Mutating an antibody Fv against the transcriptional repressor IclR

A histidine sits on a helix of the transcriptional repressor IclR, where the heavy and light chains of the starting antibody Fv both reach it. The rest of the site spans neighbouring helices, loops and strands. All structures and binding changes here come from computation, and none has been observed in an experiment.

Target: MATTPIPAKRGRKPAAATAQQAGGQVQSLTRGLKLLEWIAESHSSVALTELAQQAGLPNSTTHRLLTTMQQLGFVRQVGELGHWAVGAHAFVVGSSFLQAAICWPLSTRSCAS

Starting design: VH: QVQLLESGAVLARPGTSVKISCKASGFIFIPKAFHWVKQRPGQGLEWIGGNDKNSGKLMYDPKFQGRVTITADTSTSTVFMELSSLRSEDTAVYYCARDYQDTIAYWGQGTLVTVSS VL: DIQMTQSPSSLSASVGDRVTITCKASQDIEGDLSWYQQKPEKAPKSLIYYAEALRDGVPSRFSGSGSGTDYTLTISSLQPEDFATYYCLQDYSSPYTFGGGTKVEIK

Co-folded model of the target and the binder:
Amino acid sequence: MATTPIPAKRGRKPAAATAQQAGGQVQSLTRGLKLLEWIAESHSSVALTELAQQAGLPNSTTHRLLTTMQQLGFVRQVGELGHWAVGAHAFVVGSSFLQAAICWPLSTRSCAS
Amino acid sequence: QVQLLESGAVLARPGTSVKISCKASGFIFIPKAFHWVKQRPGQGLEWIGGNDKNSGKLMYDPKFQGRVTITADTSTSTVFMELSSLRSEDTAVYYCARDYQDTIAYWGQGTLVTVSS
Amino acid sequence: DIQMTQSPSSLSASVGDRVTITCKASQDIEGDLSWYQQKPEKAPKSLIYYAEALRDGVPSRFSGSGSGTDYTLTISSLQPEDFATYYCLQDYSSPYTFGGGTKVEIK
Repeated sequence: MATTPIPAKRGRKPAAATAQQAGGQVQSLTRGLKLLEWIAESHSSVALTELAQQAGLPNSTTHRLLTTMQQLGFVRQVGELGHWAVGAHAFVVGSSFLQAAICWPLSTRSCAS
Repeated sequence: QVQLLESGAVLARPGTSVKISCKASGFIFIPKAFHWVKQRPGQGLEWIGGNDKNSGKLMYDPKFQGRVTITADTSTSTVFMELSSLRSEDTAVYYCARDYQDTIAYWGQGTLVTVSS
Repeated sequence: DIQMTQSPSSLSASVGDRVTITCKASQDIEGDLSWYQQKPEKAPKSLIYYAEALRDGVPSRFSGSGSGTDYTLTISSLQPEDFATYYCLQDYSSPYTFGGGTKVEIK
């Protein structure tokens, strides 16, 4: 699978980042989005320690990221061990890519009509 | 809601064994989520063993390895701890404990084991 | 084994006081630290996990902080029901180890 380019951003004009001496990326945002993607790729909920190991992060750091995302509705805790799953707000945000009403999973009927 | 109910108090002779049970209710039973903790009268808490959250393996504090065995019975949603070759310093309250978010969160009421000479 | 040095071993304070309890680990435990409250003749109760996260139902006067080797439990305004012994626990590596406890007595 071709990966999206690492946003080391060779051609990106990081005028603000250069002036602020940033690395061109906000690490916490990248980490949060990666966590969301890894959770989404699971067909079930994911343990905190598994996510932390995938991310190469301390458990406490990973928990802080996940609770921030939970407060925004992007992830939720499920099950008897408090594992992590995608939250409803991720669907709401992602559905803005659709033209009109949410037609999924009904697929092809003209919801815009 | 999670509830952990431990077996009743035990009076035991030195050199014998004791097996304590911890019955779980109010959730799907997950054997790897449990730990056992010792507390001698008037003293602090000591972790005996349980699933190491990083390796996923059952681990014991070396002070107890060789004398303690933790087991589970999924059909009855029960975790057990067996302590052998009992000594007077094994007189203590034994707690079962259960993880939530990979950290110990729920506790049983404790089982008093008294080892009398 | 990771040694957890908890201080003070006991303290007395008045209702309304701010109380601070510390735990020091013999090595970096990366925030894998929990705090427990135990009242006489009762099982421990979880207060804080991952150094700073408050368990559901725990009053907001309890807070945790710290990183690396140094961790702190703070009770912002001590209440009569906070008379108890407090323990920290590291679960960074096996064997998991508790601090020695801090007995909080209300004057």

Numbering is sequential along each chain. Binder residues and mutations are labelled heavy or light, and all other residues are the target's. Each mutant is made from, and compared with, the best design so far, called the working design.

Mutant 1. Heavy N54F replaces a CDR-H2 asparagine whose backbone hydrogen-bonds to target Gln53. Judged against the working design, the mutant's predicted hold is far looser. It cannot be placed reliably on the target; perhaps the ring is too bulky for this loop.

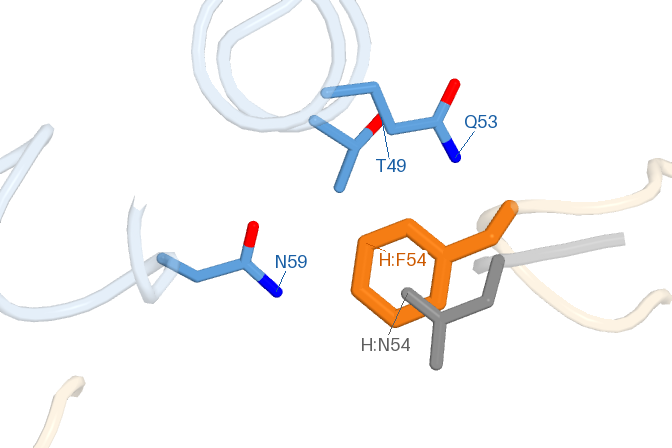
Heavy N54F overlaid on the earlier pose near Thr49, Gln53 and Asn59, with the old side chain gray, the new one orange and target residues blue. In every panel, a dashed line is a polar contact in that particular model; the discussion ignores those that don't recur across predictions.

Mutant 2. Heavy D99E and light D32E lengthen two aspartates: the first grazes Leu81, and the second hydrogen-bonds to and rests against Asn59. Carrying both, the Fv is predicted to be a much weaker binder. No dependable pose emerges, and either mutation could be responsible.

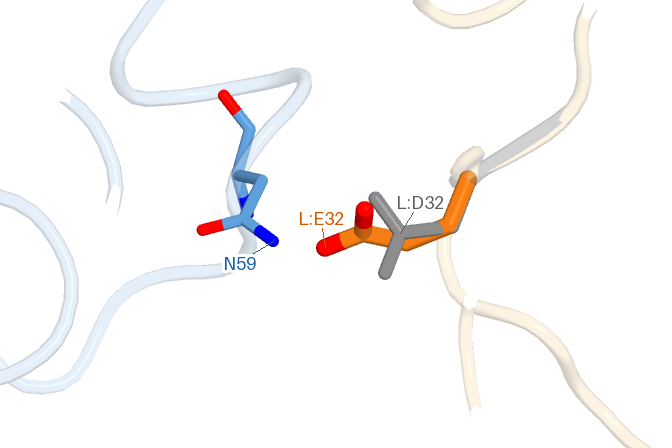
Light D32E overlaid on the earlier pose beside target Asn59.

Mutant 3. Light Y49H changes a framework tyrosine that lies against His63 and hydrogen-bonds to it. The mutation sharply lowers computed affinity. The binding mode becomes uncertain, so contacts offer no explanation, though an imidazole may be a poor partner for the target's own.

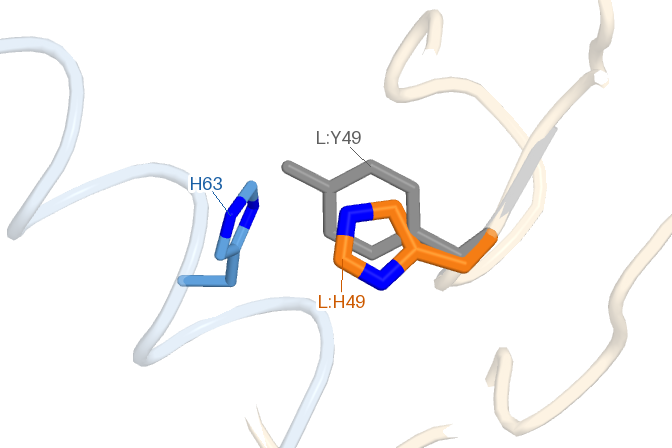
Light Y49H overlaid on the earlier pose beside target His63.

Mutant 4. Heavy D99F and D102F put rings in CDR-H3, where heavy Asp99 skims Leu81 and heavy Asp102 hydrogen-bonds to the side chain and backbone of Thr49. The pair's predicted affinity trails far behind the working design's. The complex has no trustworthy arrangement; added bulk and lost hydrogen bonds are both plausible causes.

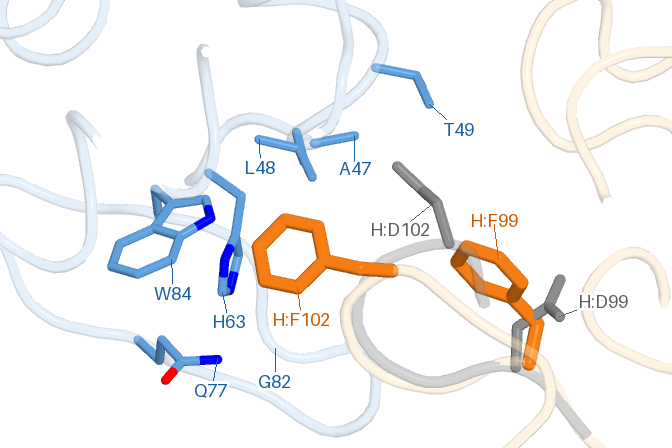
Heavy D99F and D102F overlaid on the earlier pose among target Ala47, Leu48, Thr49, His63, Gln77, Gly82 and Trp84.

Mutant 5. Light Y49F removes the hydroxyl from the tyrosine that hydrogen-bonds to His63. Modelled affinity increases, and this becomes the working design. The ring still lies against His63, while the pose shifts and heavy Asn54 loses its bond to Gln53. The hydroxyl is evidently dispensable, and its removal may let the Fv settle more comfortably.

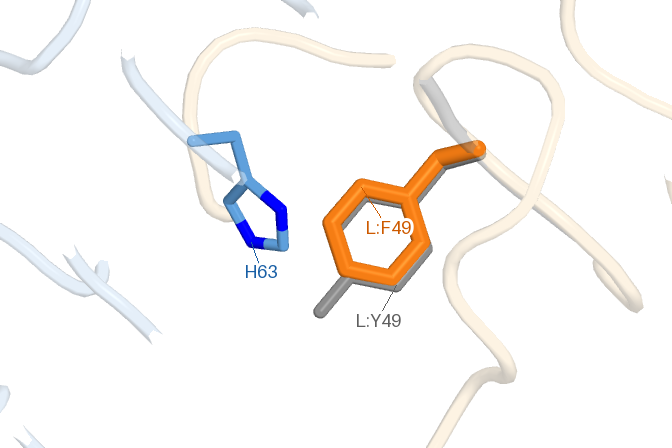
Light Y49F beside target His63, with the old binder overlaid on the new pose.

Mutant 6. Heavy G56Y adds a large side chain at a CDR-H2 glycine with no steady target contact. The mutant's predicted grip is far looser than the working design's, and its placement is unreliable. The loop may need glycine's flexibility or lack room for a ring.

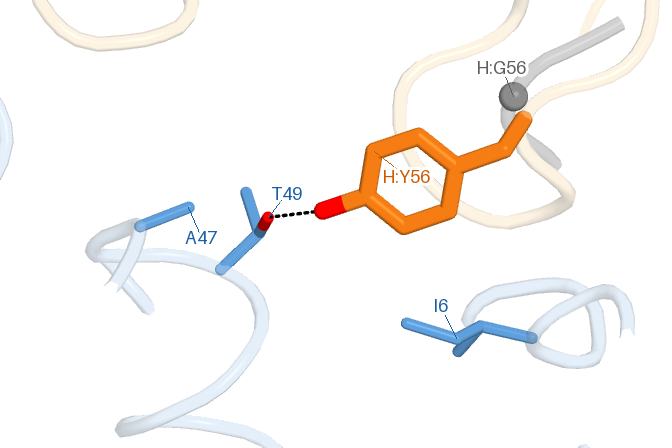
Heavy G56Y with target Ile6, Ala47 and Thr49.

Mutant 7. Heavy Y100I replaces the CDR-H3 ring that covers Glu80, Leu81 and Gly82. With isoleucine, the Fv is expected to bind more weakly. Only the Leu81 contact survives at this position, the pose moves, and heavy Asp102 loses a bond to the Leu48 backbone. A broad, flat ring probably covers this loop better than a branched chain.

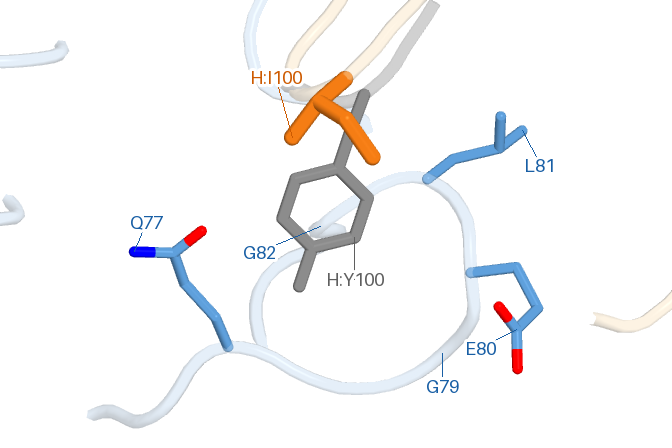
Heavy Y100I with target Gln77, Gly79, Glu80, Leu81 and Gly82.

Mutant 8. Heavy I30T alters a CDR-H1 isoleucine that touches Leu81. The mutation raises predicted affinity and is carried forward. Threonine keeps that contact, and the heavy Lys53 backbone gains a hydrogen bond to Thr49, although heavy Ile28 draws away from Glu80 and light Asp32 sits less closely against Asn59. A smaller branched residue may allow a better overall fit.

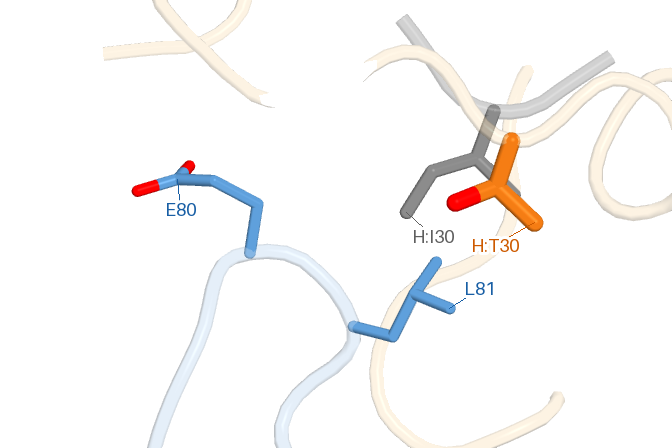
Heavy I30T with target Glu80 and Leu81.

Mutant 9. Heavy D99L replaces the aspartate that brushes Glu80 and Leu81. Its computed affinity roughly equals that of the working design, which stays. Leucine only grazes Leu81, while the heavy Ile28 backbone bonds to Glu80 and light Asp32 closes on Asn59 again. The charge at heavy 99 seems unnecessary.

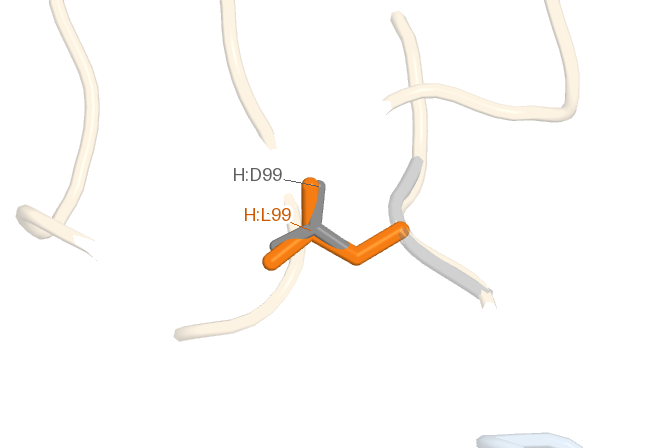
Heavy D99L with the old binder overlaid on the new pose and no target residue close enough to draw.

Mutant 10. Heavy F27K and light F49T remove rings that rest against Glu80 and His63, respectively. Predicted affinity is about maintained, and neither mutation is kept. In a shifted pose, the lysine's backbone hydrogen-bonds to Glu80 and the threonine makes no lasting contact. A gain may offset a loss, or both changes may be neutral.

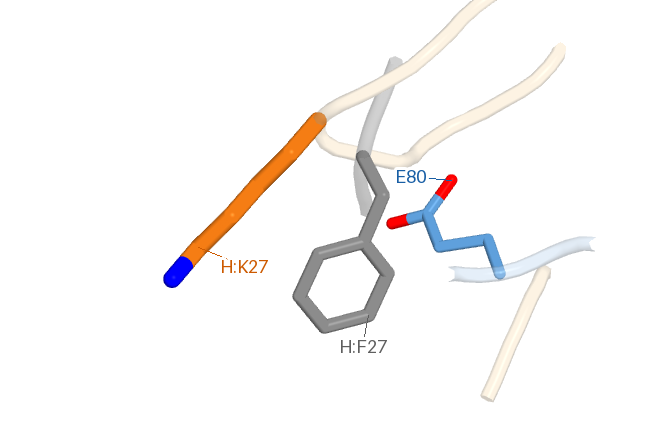
Heavy F27K beside target Glu80, with the old binder overlaid on the new pose.

Mutant 11. Heavy R98V shortens the CDR-H3 arginine that lies along Glu80 and hydrogen-bonds to its backbone. Against the working design, the modelled hold is looser. Valine has no steady target contact, and heavy Gln101 loses its bond to Gln77. Arginine's reach and hydrogen-bond donors probably help secure the target loop.

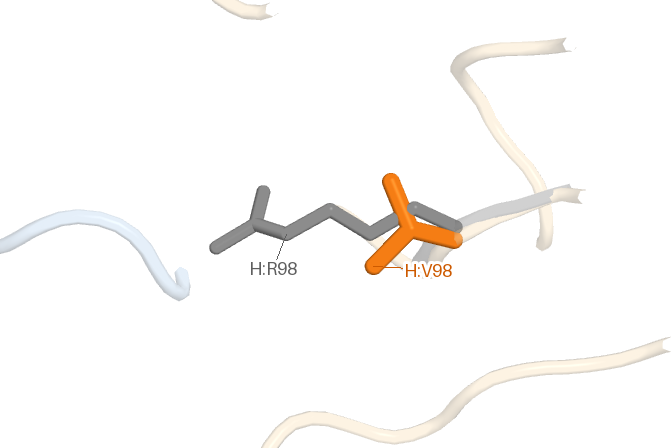
Heavy R98V with the old binder overlaid on the new pose and no target residue close enough to draw.

Mutant 12. Heavy D102F, now alone, replaces the aspartate bonded to the Leu48 and Thr49 backbone and the Thr49 side chain. This Fv is predicted to be a weaker binder. The ring touches Ala47, Leu48, Thr49, Leu81 and His83, and heavy Ile28 and heavy Tyr100 gain bonds to Glu80 and Gln77, respectively. However, the aspartate's bonds vanish, as do those from heavy Lys53 to Thr49 and heavy Gln101 to His63. Wider nonpolar contact apparently cannot replace this polar network.

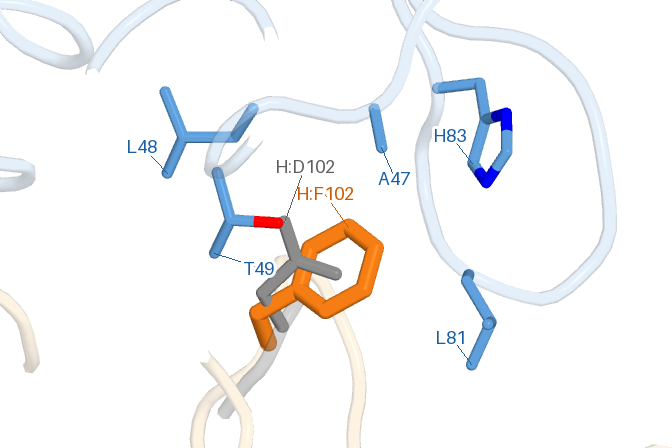
Heavy D102F with target Ala47, Leu48, Thr49, Leu81 and His83.

Mutant 13. Heavy F27R and I28T change a CDR-H1 phenylalanine touching Glu80 and a neighbouring isoleucine with no steady contact. Together they raise computed affinity, and both enter the working design. Each new residue hydrogen-bonds to Glu80 through its backbone, while heavy Arg98 eases off that glutamate's surface. Polar residues may present the backbone better to this acid, but the credit cannot be divided.

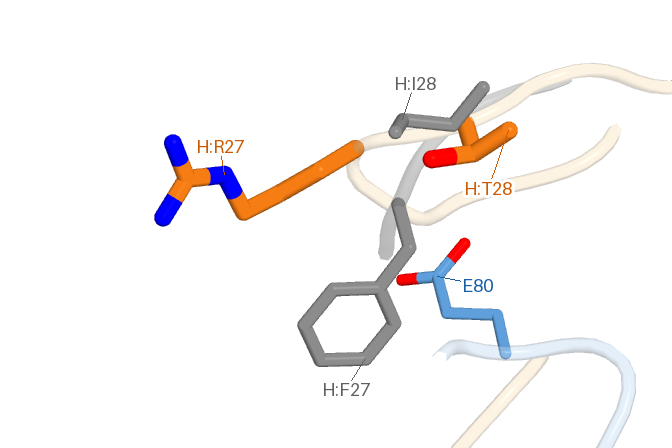
Heavy F27R and I28T beside target Glu80.

Mutant 14. Light Y50E replaces the CDR-L2 tyrosine nestled against Leu48, Asn59, Ser60 and His63. The affinity predicted with glutamate falls far short of the working design's. It retains the other partners and bonds to the Ser60 backbone, but no longer reaches His63. Losing the ring and partly burying a charge are likely costs.

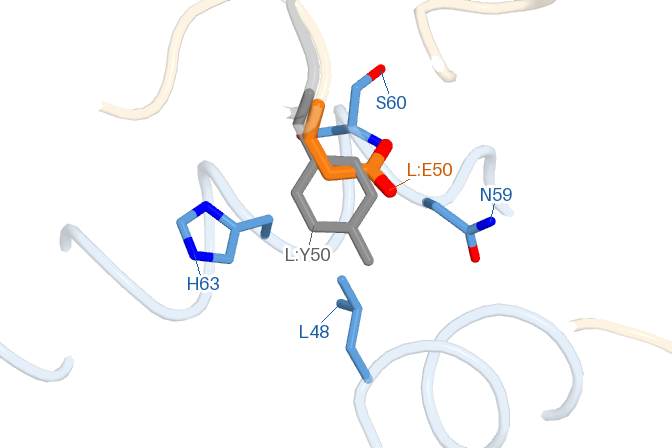
Light Y50E with target Leu48, Asn59, Ser60 and His63.

Mutant 15. Heavy K53F changes the CDR-H2 lysine that lies against Thr49 and bonds to it through the backbone. Modelled affinity is essentially maintained, so the working design stands. Phenylalanine just skims Thr49, and light Glu30 loses touch with Pro58, suggesting that these contacts contribute little.

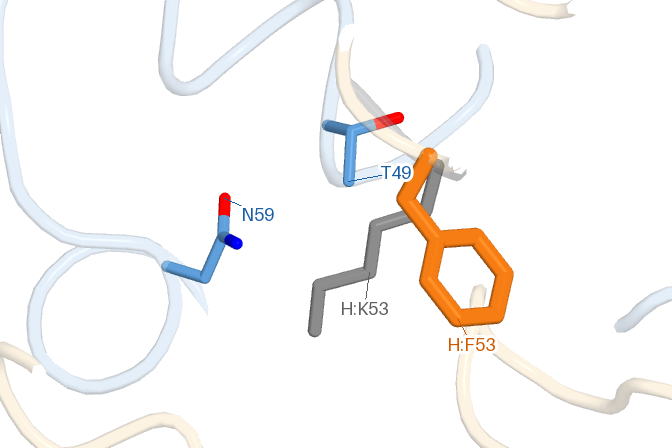
Heavy K53F with target Thr49 and Asn59.

Mutant 16. Heavy T30V and D102N make similar-sized swaps at the threonine touching Leu81 and the aspartate bonded to Leu48 and Thr49. The predicted hold is neither firmer nor looser, and the pair is not kept. Valine still meets Leu81; asparagine keeps the bonds to the target backbone but not to the Thr49 side chain. Barring compensation, size may matter more than the hydroxyl at heavy 30, and backbone bonding more than charge at heavy 102.

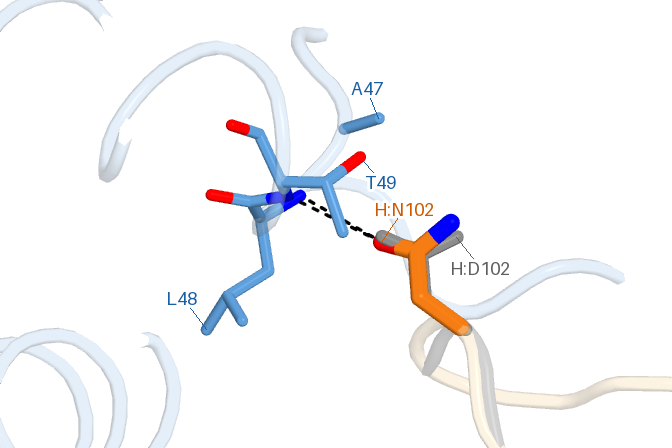
Heavy D102N with target Ala47, Leu48 and Thr49, with the old binder overlaid on the new pose.

Mutant 17. Light Y50Q puts a neutral amide in place of the ring contacting Leu48, Asn59, Ser60 and His63. Carrying it, the Fv is expected to bind far more weakly, and no credible pose is found. Since glutamate also fares badly, the missing ring is a likelier cause than charge.

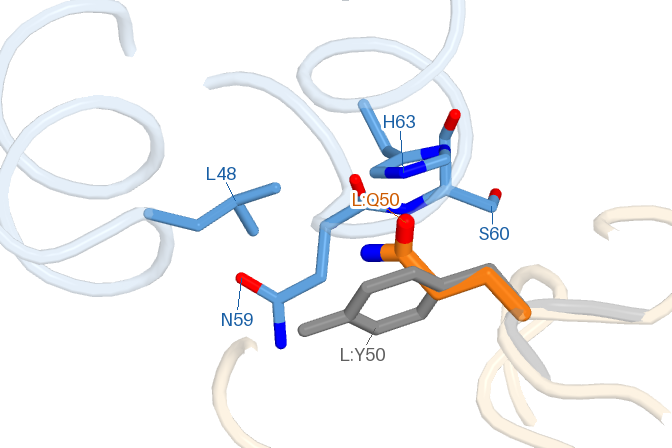
Light Y50Q overlaid on the earlier pose among target Leu48, Asn59, Ser60 and His63.

Mutant 18. Heavy R98Y and light F49S replace the arginine that bonds to the Glu80 backbone and touches Leu81, and the ring against His63. The pair lowers predicted affinity. Tyrosine keeps only the Leu81 contact and serine has no steady partner, although heavy Val2 now meets Glu80, heavy Tyr100 bonds to Gln77 and heavy Gln101 touches Trp84. The lost arginine bond would fit mutant 11, but serine may share the blame.

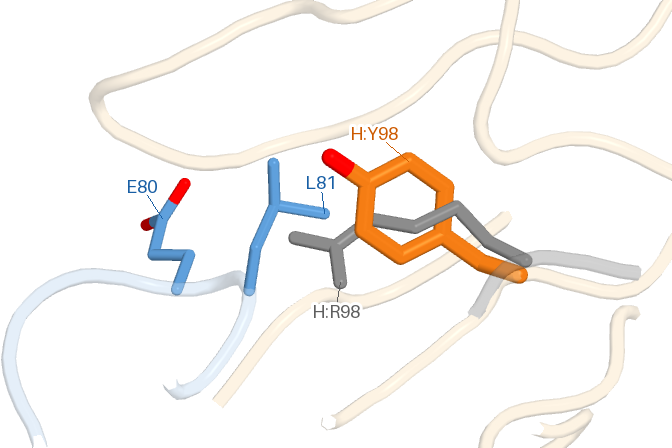
Heavy R98Y with target Glu80 and Leu81.

The best design overall is mutant 13, carrying heavy F27R, I28T and I30T with light Y49F. It has a confidently modelled interface and is predicted to bind far better than the start.

Final design: VH: QVQLLESGAVLARPGTSVKISCKASGRTFTPKAFHWVKQRPGQGLEWIGGNDKNSGKLMYDPKFQGRVTITADTSTSTVFMELSSLRSEDTAVYYCARDYQDTIAYWGQGTLVTVSS VL: DIQMTQSPSSLSASVGDRVTITCKASQDIEGDLSWYQQKPEKAPKSLIFYAEALRDGVPSRFSGSGSGTDYTLTISSLQPEDFATYYCLQDYSSPYTFGGGTKVEIK

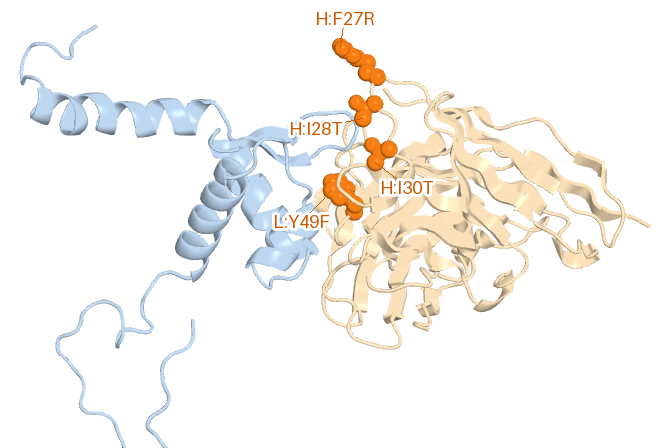
The final complex, with the target pale blue, the binder pale orange and side chains that differ from the start as orange spheres.

Along the target's Glu80 to Gly82 loop, the predictions favor arginine at heavy 98 to reach the backbone, tyrosine at heavy 100 to cover the surface, and a small branched residue at heavy 30 beside Leu81. Arginine and threonine at heavy 27 and 28 are favored as a pair, with their backbones bonded to Glu80. At Leu48 and Thr49, the preference is for a compact hydrogen-bonding residue at heavy 102, aspartate or possibly asparagine.

Around His63, the predictions strongly favor keeping tyrosine at light 50. Phenylalanine is the best-supported choice at light 49, though threonine is tolerated alongside heavy F27K. Heavy Gln101 bonds to Gln77 and the Leu81 backbone, light Glu30 and light Asp32 bond to Ser60 and Asn59, and light Glu52 forms a salt bridge with Arg64, but none of these is tested alone.

The computed results argue against rings at heavy 54, 56 and 102, histidine at light 49, and smaller replacements for heavy Arg98, heavy Tyr100 or light Tyr50. Heavy 53 and heavy 99 appear more forgiving, accepting phenylalanine and leucine, respectively, with no predicted gain.